The target is a carrier domain-containing protein: MDILNLIYESIDEINLDLESGKQIEKREDAILFGANSNLDSMGLVNLITIVEQKIEDITGEFISIADERAMSMEYNPFSDVSSLKKHVEMLLDENKN

The starting antibody Fv, numbered sequentially along each chain: VH: QVQLVQSGAEVKKPGSSVKVSCKASGYTSTDYAIHWVRQAPGQGLEWMGWIAPAEDSTQYNEKFKGRVTITADKSTSTAYMELSSLRSEDTAVYYCARRYEGRMYWGQGTTVTVSS VL: DIQMTQSPSSLSASVGDRVTITCKASQNIDLYLAWYQQKPGKAPKSLISSKNILVSGVPSRFSGSGSGTDFTLTISSLQPEDFATYFCQQHRGNPRTFGQGTKVEIK

A model of the two together, with the target as the first chain:
Amino acid sequence: MDILNLIYESIDEINLDLESGKQIEKREDAILFGANSNLDSMGLVNLITIVEQKIEDITGEFISIADERAMSMEYNPFSDVSSLKKHVEMLLDENKN
Amino acid sequence: QVQLVQSGAEVKKPGSSVKVSCKASGYTSTDYAIHWVRQAPGQGLEWMGWIAPAEDSTQYNEKFKGRVTITADKSTSTAYMELSSLRSEDTAVYYCARRYEGRMYWGQGTTVTVSS
Amino acid sequence: DIQMTQSPSSLSASVGDRVTITCKASQNIDLYLAWYQQKPGKAPKSLISSKNILVSGVPSRFSGSGSGTDFTLTISSLQPEDFATYFCQQHRGNPRTFGQGTKVEIK
């Protein structure tokens, strides 16, 4: 499964509700959370929900992206697309074990 | 729009097997997980398992382990559930279901009657 | 296995009544519970998806609430077409499990 493309499709859905100058770019280094992000907290929650839904639709597997582990100070999985992708890949790999 | 069409009703003897088909149509129908759920007369719903064709993976409810086999044919967008060593308590309506955009789409159901 | 227990098993109500159905999980399922409606002889139909999201096309009189282990489906003003059996289902873990159902009868 192409996790990066799944995240990009989720971004496309979020972007439907955003002005053209505020849309999230579909790039690995695109900022998702922080002072330089075009997403507010609700936008981020909506994106995460869409990603969780798409993963379960395709794989049957459940993952909770915004769990307690995700709130760790060592790693912020929500800062950009690359970080989110790595976090999703880790969660999916754990479910297979 | 997602549609799931199942094969017709079956009457079976105890000890035999049944194979129910579920043809999916609509958006990207071959890449999505298909769940199987059954409902005995007057009873609740019981999840049997799923197949995820995109990942070549299956997951089964251990209650049915050894008796249920879930497969898919990507070329025909069809999933199958085979239940072996049938018993009278396997009399039920068998549903396939596909999750899409957070919503479950259900087939029309296939009645399997197991009687001697 | 995560056991799902619904209350009540059946109820009778009049058109216009507020109806509340509860679902209790044997362990924490966060927000990953769905609600279905099933009419006699028909397949189940999605009402509420995970995170208490109302499924598109479902009337706004239906709402879901709760998290963790205690969840509620509310019908704010019961209509004649709401005669059905309602099921909760958790999808936090495998096997996926359903509540035993709540039959809603119109007086």

All structures and effects on binding come from a prediction model's assessment of the interface, and none is measured.

The first mutant combines VH Y100D with VL Y32N. The VH tyrosine only grazes target D57, while the VL tyrosine hydrogen-bonds to target E52 and S64 and rests against F62 and S64. The pair is predicted to make a better binder and becomes the current lead. VL N32 keeps only the contact with target F62, and VH D100 sits near the like charge of target D57. These contacts do not explain the gain, and neither mutation can be credited alone.

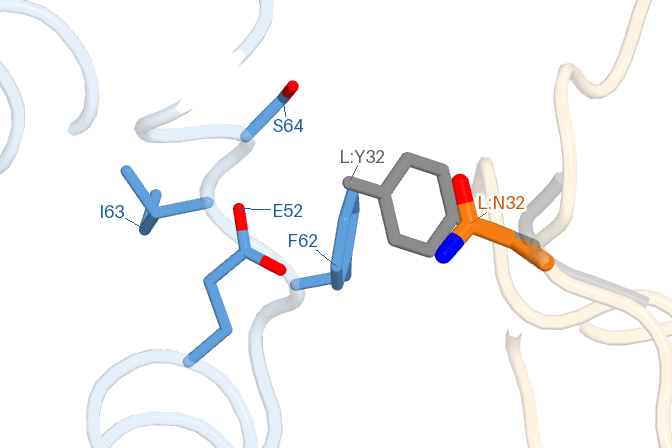
VL Y32N near target E52, F62 and S64, with the old side chain gray, the new one orange and the target blue. Throughout, dashed lines are the polar contacts of just the one model drawn; the text follows the consensus of the predictions, so the two can differ.

VH A33P/A52P replaces two alanines, the first sharing a backbone hydrogen bond with target D57 and the second touching target T59. Placed in the current lead, the prolines shift predicted binding unfavorably and are dropped. The pose moves, VH P33 meets target I58, and VH P52 has no steady partner. Proline lacks an amide hydrogen and restricts the backbone, which may explain why the bond to target D57 disappears.

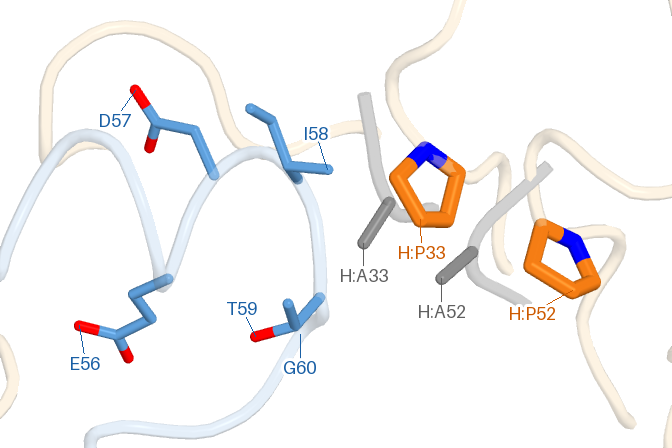
VH A33P/A52P beside target E56 through G60.

VH A33I alone puts a branched side chain on the residue whose backbone binds target D57. Computed scoring places it below the current lead. The backbone bond survives and the isoleucine reaches target I58 and T59, but VH W50 and A52 both lose contact with that threonine. Extra bulk here seems to compete with neighboring packing.

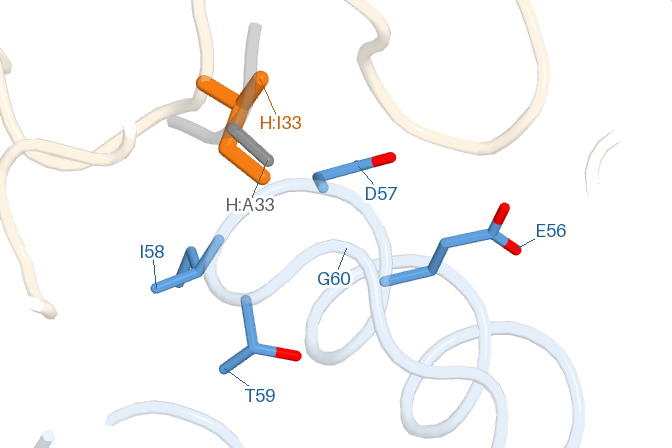
VH A33I beside target D57, I58 and T59.

VL N32K exchanges the asparagine lying against target F62 for lysine. It leaves the Fv a much weaker binder in the prediction. The lysine still touches the same ring, so the contacts offer no clear cause, though a charge partly shielded from water could be costly.

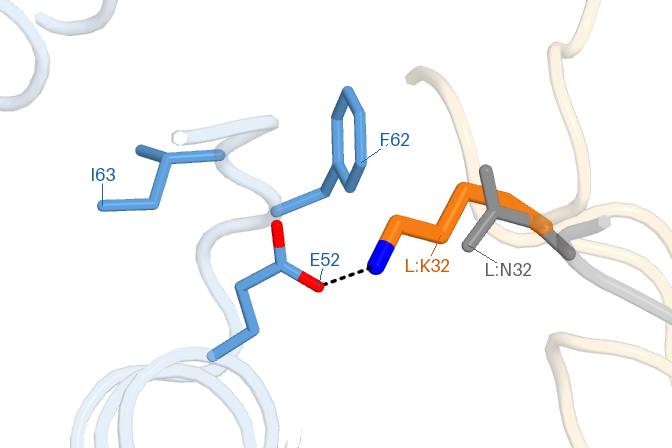
VL N32K near target E52, F62 and I63.

VL H91R alters a histidine that both touches and hydrogen-bonds to target E56. After this mutation, the Fv is expected to hold the target far more loosely than the current lead does. Arginine forms a salt bridge with the same glutamate but loses the packing, suggesting that the compact ring's fit matters more than added charge.

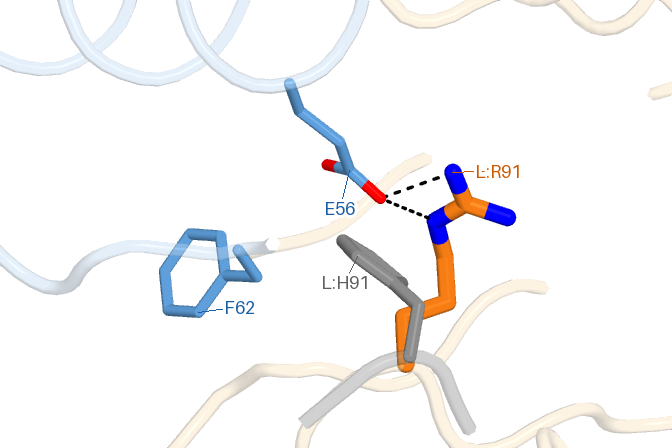
VL H91R with target E56 and F62.

VH D100S removes the negative charge that sits close to target D57. The prediction reads as a probably neutral change, and the aspartate stays. Serine makes only glancing contact, while VL N94 gains a hydrogen bond to target E61. The apparent repulsion between the aspartates seems to cost little.

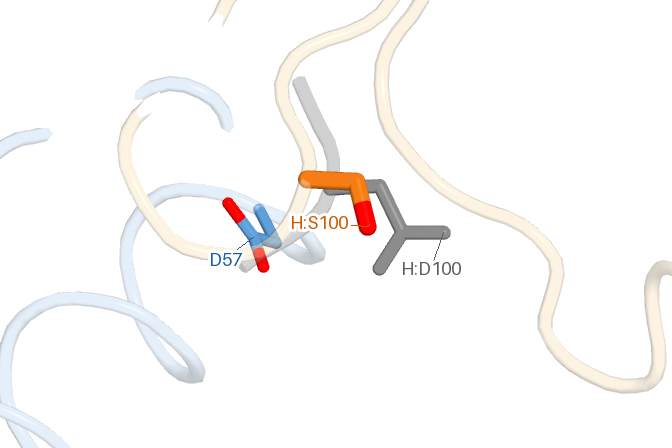
VH D100S beside target D57.

The next mutant pairs VH Y32Q with VL R96Y. The tyrosine lies against target D57 and I58, and the arginine forms a salt bridge with target E56 and a hydrogen bond to the G60 backbone. Introduced into the current lead, the pair shifts modelled binding very unfavorably. In an altered pose, VH Q32 scarcely reaches target D57 and VL Y96 offers only a hydrogen bond to target E56. Lost aromatic packing, lost charge pairing or both could be responsible.

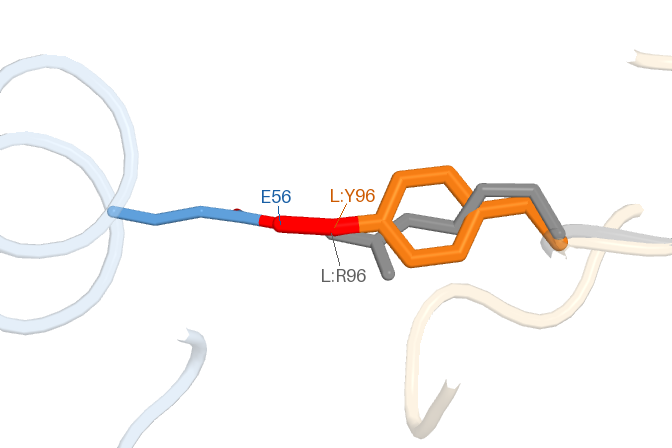
VL R96Y near target E56, with the old binder laid onto the new pose.

VH E55F/E101S comes with VL R96L, which removes the arginine serving target E56 and G60. Beforehand, VH E55 touches target T59, and VH E101 lies near target E13 while its backbone binds target D57. The computed score is level with the current lead, which is retained. VH F55 spreads across target M1, T59 and K96, VH S101 keeps the backbone bond, and VL L96 finds no lasting contact. Added packing and relief of repulsion may offset the missing arginine.

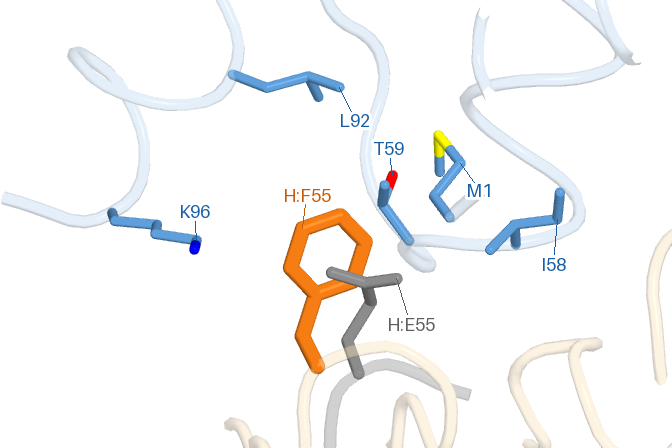
VH E55F among target M1, T59 and K96.

VL R96V removes the same links to target E56 and G60 with no accompanying mutation. The Fv is left a far weaker predicted binder. Valine makes no steady contact, and VH R99 also stops packing against target E56. The arginine's polar bonds therefore appear valuable, which supports the idea that the preceding mutant's other mutations compensate for their loss.

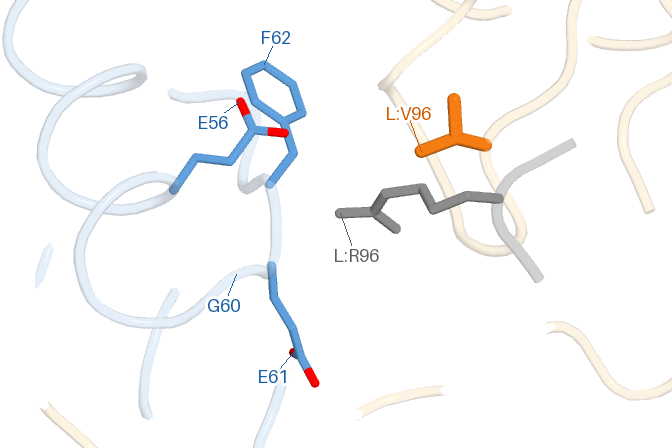
VL R96V near target E56 and G60.

VH Y32R with VL K51Y replaces the tyrosine on target D57 and I58, along with a lysine that hydrogen-bonds to target T49 and pairs with E52. Afterward, the computed hold on the target is much looser than that of the current lead. The Fv cannot be placed reliably, so new contacts are unknown and neither mutation can be singled out.

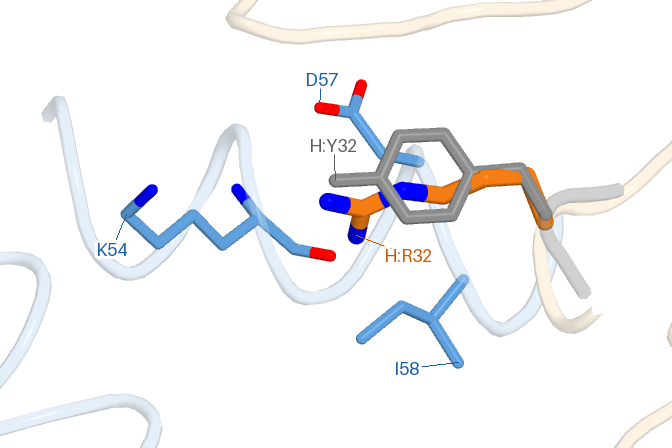
VH Y32R near target K54, D57 and I58, with the mutant laid onto the earlier design's pose.

VH E101R reverses the charge of the glutamate that lies near target E13 and binds target D57 through its backbone. The computational verdict is a probably better binder, and this becomes the current lead. The pose shifts, with the arginine forming a salt bridge to target E13 and a backbone hydrogen bond to target Q53. Turning repulsion into attraction is the likely benefit.

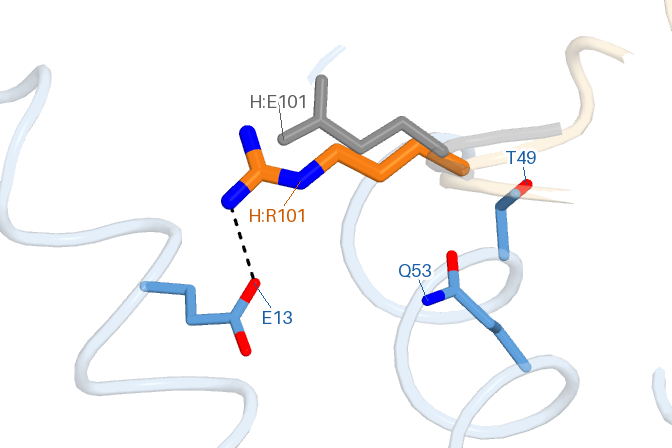
VH E101R with target E13, T49 and Q53, the old binder laid onto the new pose.

VH A33D/S57A changes the alanine whose backbone binds target D57 and a serine that brushes target T59. In the current lead, these mutations move predicted binding sharply for the worse. The pose changes, VH D33 only skims target D57 and I58, and VH A57 has no stable contact. An acid facing an acid is a plausible cause, although the two mutations are not separated.

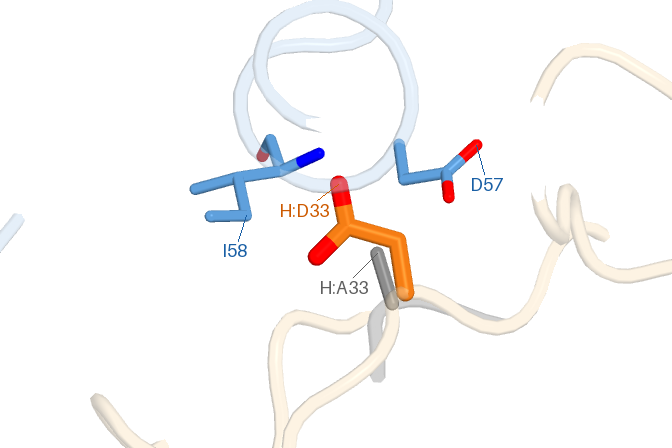
VH A33D near target D57 and I58, the old binder laid onto the new pose.

VH S57D/R99T/R103V replaces that same serine near target T59 and two arginines. VH R99 forms a salt bridge with target E56, whereas VH R103 has no steady partner. Scoring of the modelled complex puts the mutant above the current lead, and all three mutations are carried forward. In a shifted pose, VH T99 hydrogen-bonds to target D57, while neither VH D57 nor VH V103 engages consistently. VH A33 regains its backbone pairing with target D57, and VH W50 gains contacts with target G60 and E61. Better overall seating may outweigh the lost salt bridge.

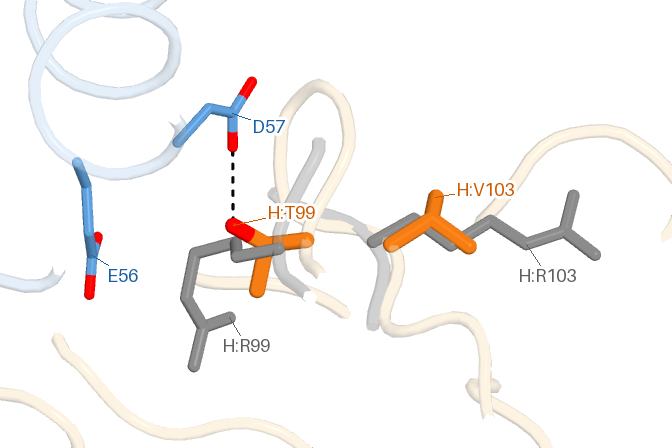
VH R99T/R103V with target E56 and D57, the old binder laid onto the new pose.

VH G102L is combined with VL N32L/N94P. The glycine lightly touches target Q53 and D57, VL N32 rests on target F62, and VL N94 grazes target E61. The result is predicted to be an equally good binder and is not adopted. VH L102 packs against target Q53 and E56, VL L32 keeps the phenylalanine contact, and VL P94 has no regular partner. There appears to be room for these hydrophobic residues, but no net reward.

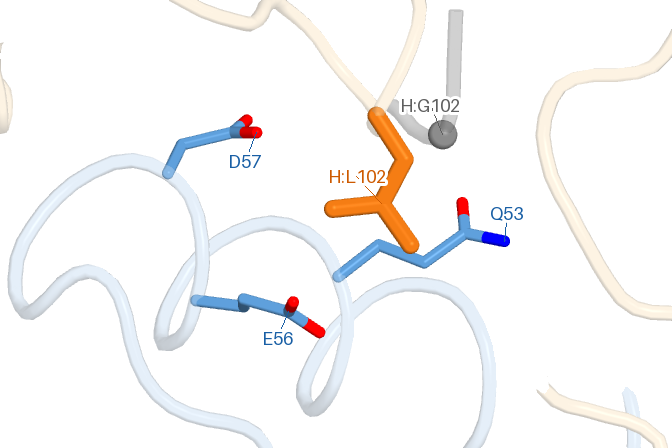
VH G102L beside target Q53, E56 and D57.

VH E55I removes a glutamate that now touches target T59 and forms a salt bridge with target K96. After the exchange, the Fv is expected to hold on about as tightly as the current lead, which stays unchanged. Isoleucine preserves the packing without the salt bridge, so that charge pair probably contributes little.

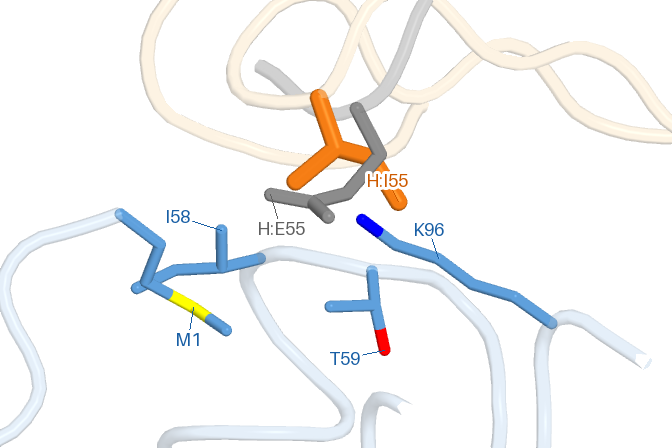
VH E55I near target T59 and K96.

VH D31R/W50Y/A54T changes two residues at the fringe of target I58, plus the tryptophan that covers target G60 and E61 and bonds to the glycine's backbone. The modelled change is probably neutral and is not kept. VH R31 pairs with target E9, VH Y50 spans target T59 through E61 and hydrogen-bonds to the glutamate, and VH T54 stays marginal. One aromatic residue seems able to stand in for another in this combination.

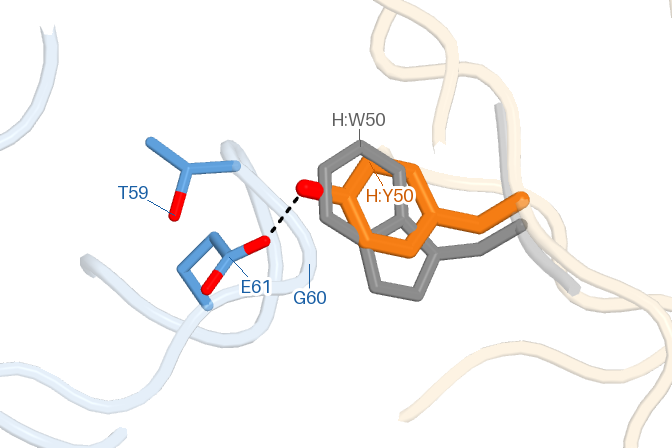
VH W50Y against target T59, G60 and E61.

VH R101P replaces an arginine that now lies along target E13, I50 and K54, with a salt bridge to E13, a hydrogen bond to Q53 and a backbone bond to D57. Set into the current lead, it brings a large unfavorable shift in predicted binding. Proline retains only a faint contact with target D57. Losing both the long cationic side chain and the backbone amide hydrogen probably accounts for the drop.

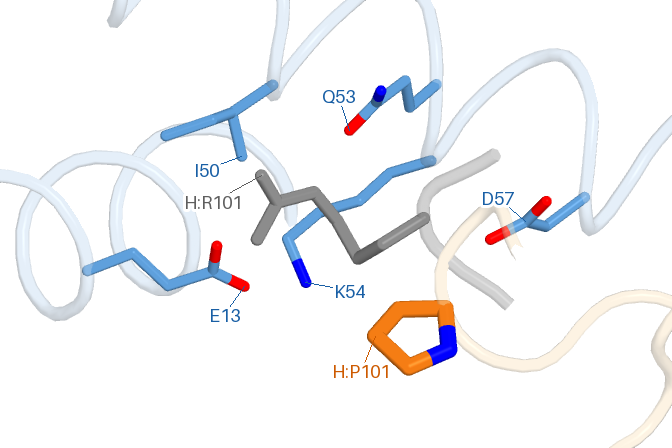
VH R101P with target E13, I50, Q53, K54 and D57.

VH Y32F removes the hydroxyl from the ring resting on target D57. Computed scoring leaves it level with the current lead, so tyrosine remains. Phenylalanine makes the same contact, suggesting that the hydroxyl is dispensable.

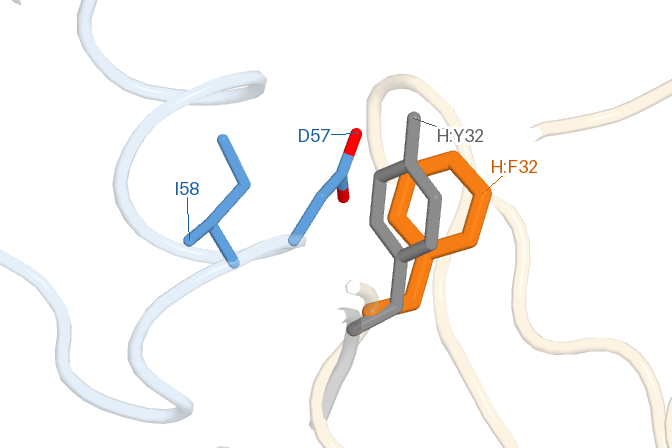
VH Y32F beside target D57 and I58.

The best design overall carries VH S57D/R99T/Y100D/E101R/R103V and VL Y32N. Its interface is modelled with confidence, and it is predicted to bind far better than the starting Fv.

Its sequence: VH: QVQLVQSGAEVKKPGSSVKVSCKASGYTSTDYAIHWVRQAPGQGLEWMGWIAPAEDDTQYNEKFKGRVTITADKSTSTAYMELSSLRSEDTAVYYCARTDRGVMYWGQGTTVTVSS VL: DIQMTQSPSSLSASVGDRVTITCKASQNIDLNLAWYQQKPGKAPKSLISSKNILVSGVPSRFSGSGSGTDFTLTISSLQPEDFATYFCQQHRGNPRTFGQGTKVEIK

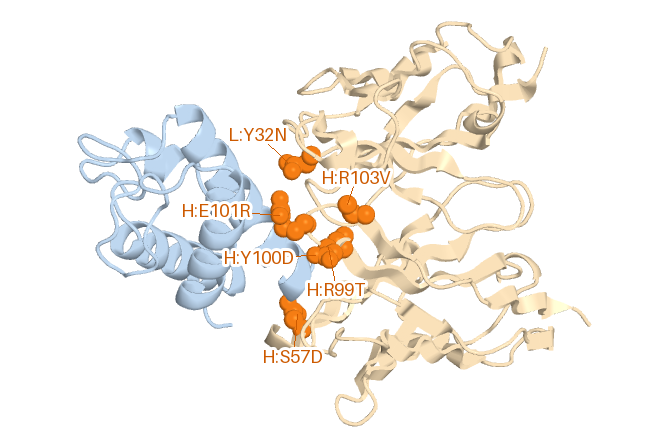
The final complex, with the target pale blue, the binder pale orange and side chains that differ from the start as orange spheres.

The predictions favor a binder that meets the target's acidic helical surface with well-placed polar groups and covers the adjoining loop, T59 through F62. The clearest preferences are arginine at VH 101, reaching target E13, and histidine at VL 91 with arginine at VL 96, both engaging target E56. The favored design also has a small alanine at VH 33 and threonine at VH 99 bonding to target D57, aromatic rings at VH 32 and 50, an uncharged residue at VL 32 against target F62, and lysine at VL 51 opposite target E52. VH 55 and 100 appear more permissive.

The predictions disfavor proline at VH 101, valine at VL 96, and the mutants carrying a bulky, rigid or acidic residue at VH 33. They also argue against adding positive charge simply because the target is acidic: arginine improves computed binding at VH 101, whereas arginine at VL 91 or lysine at VL 32 greatly weakens it.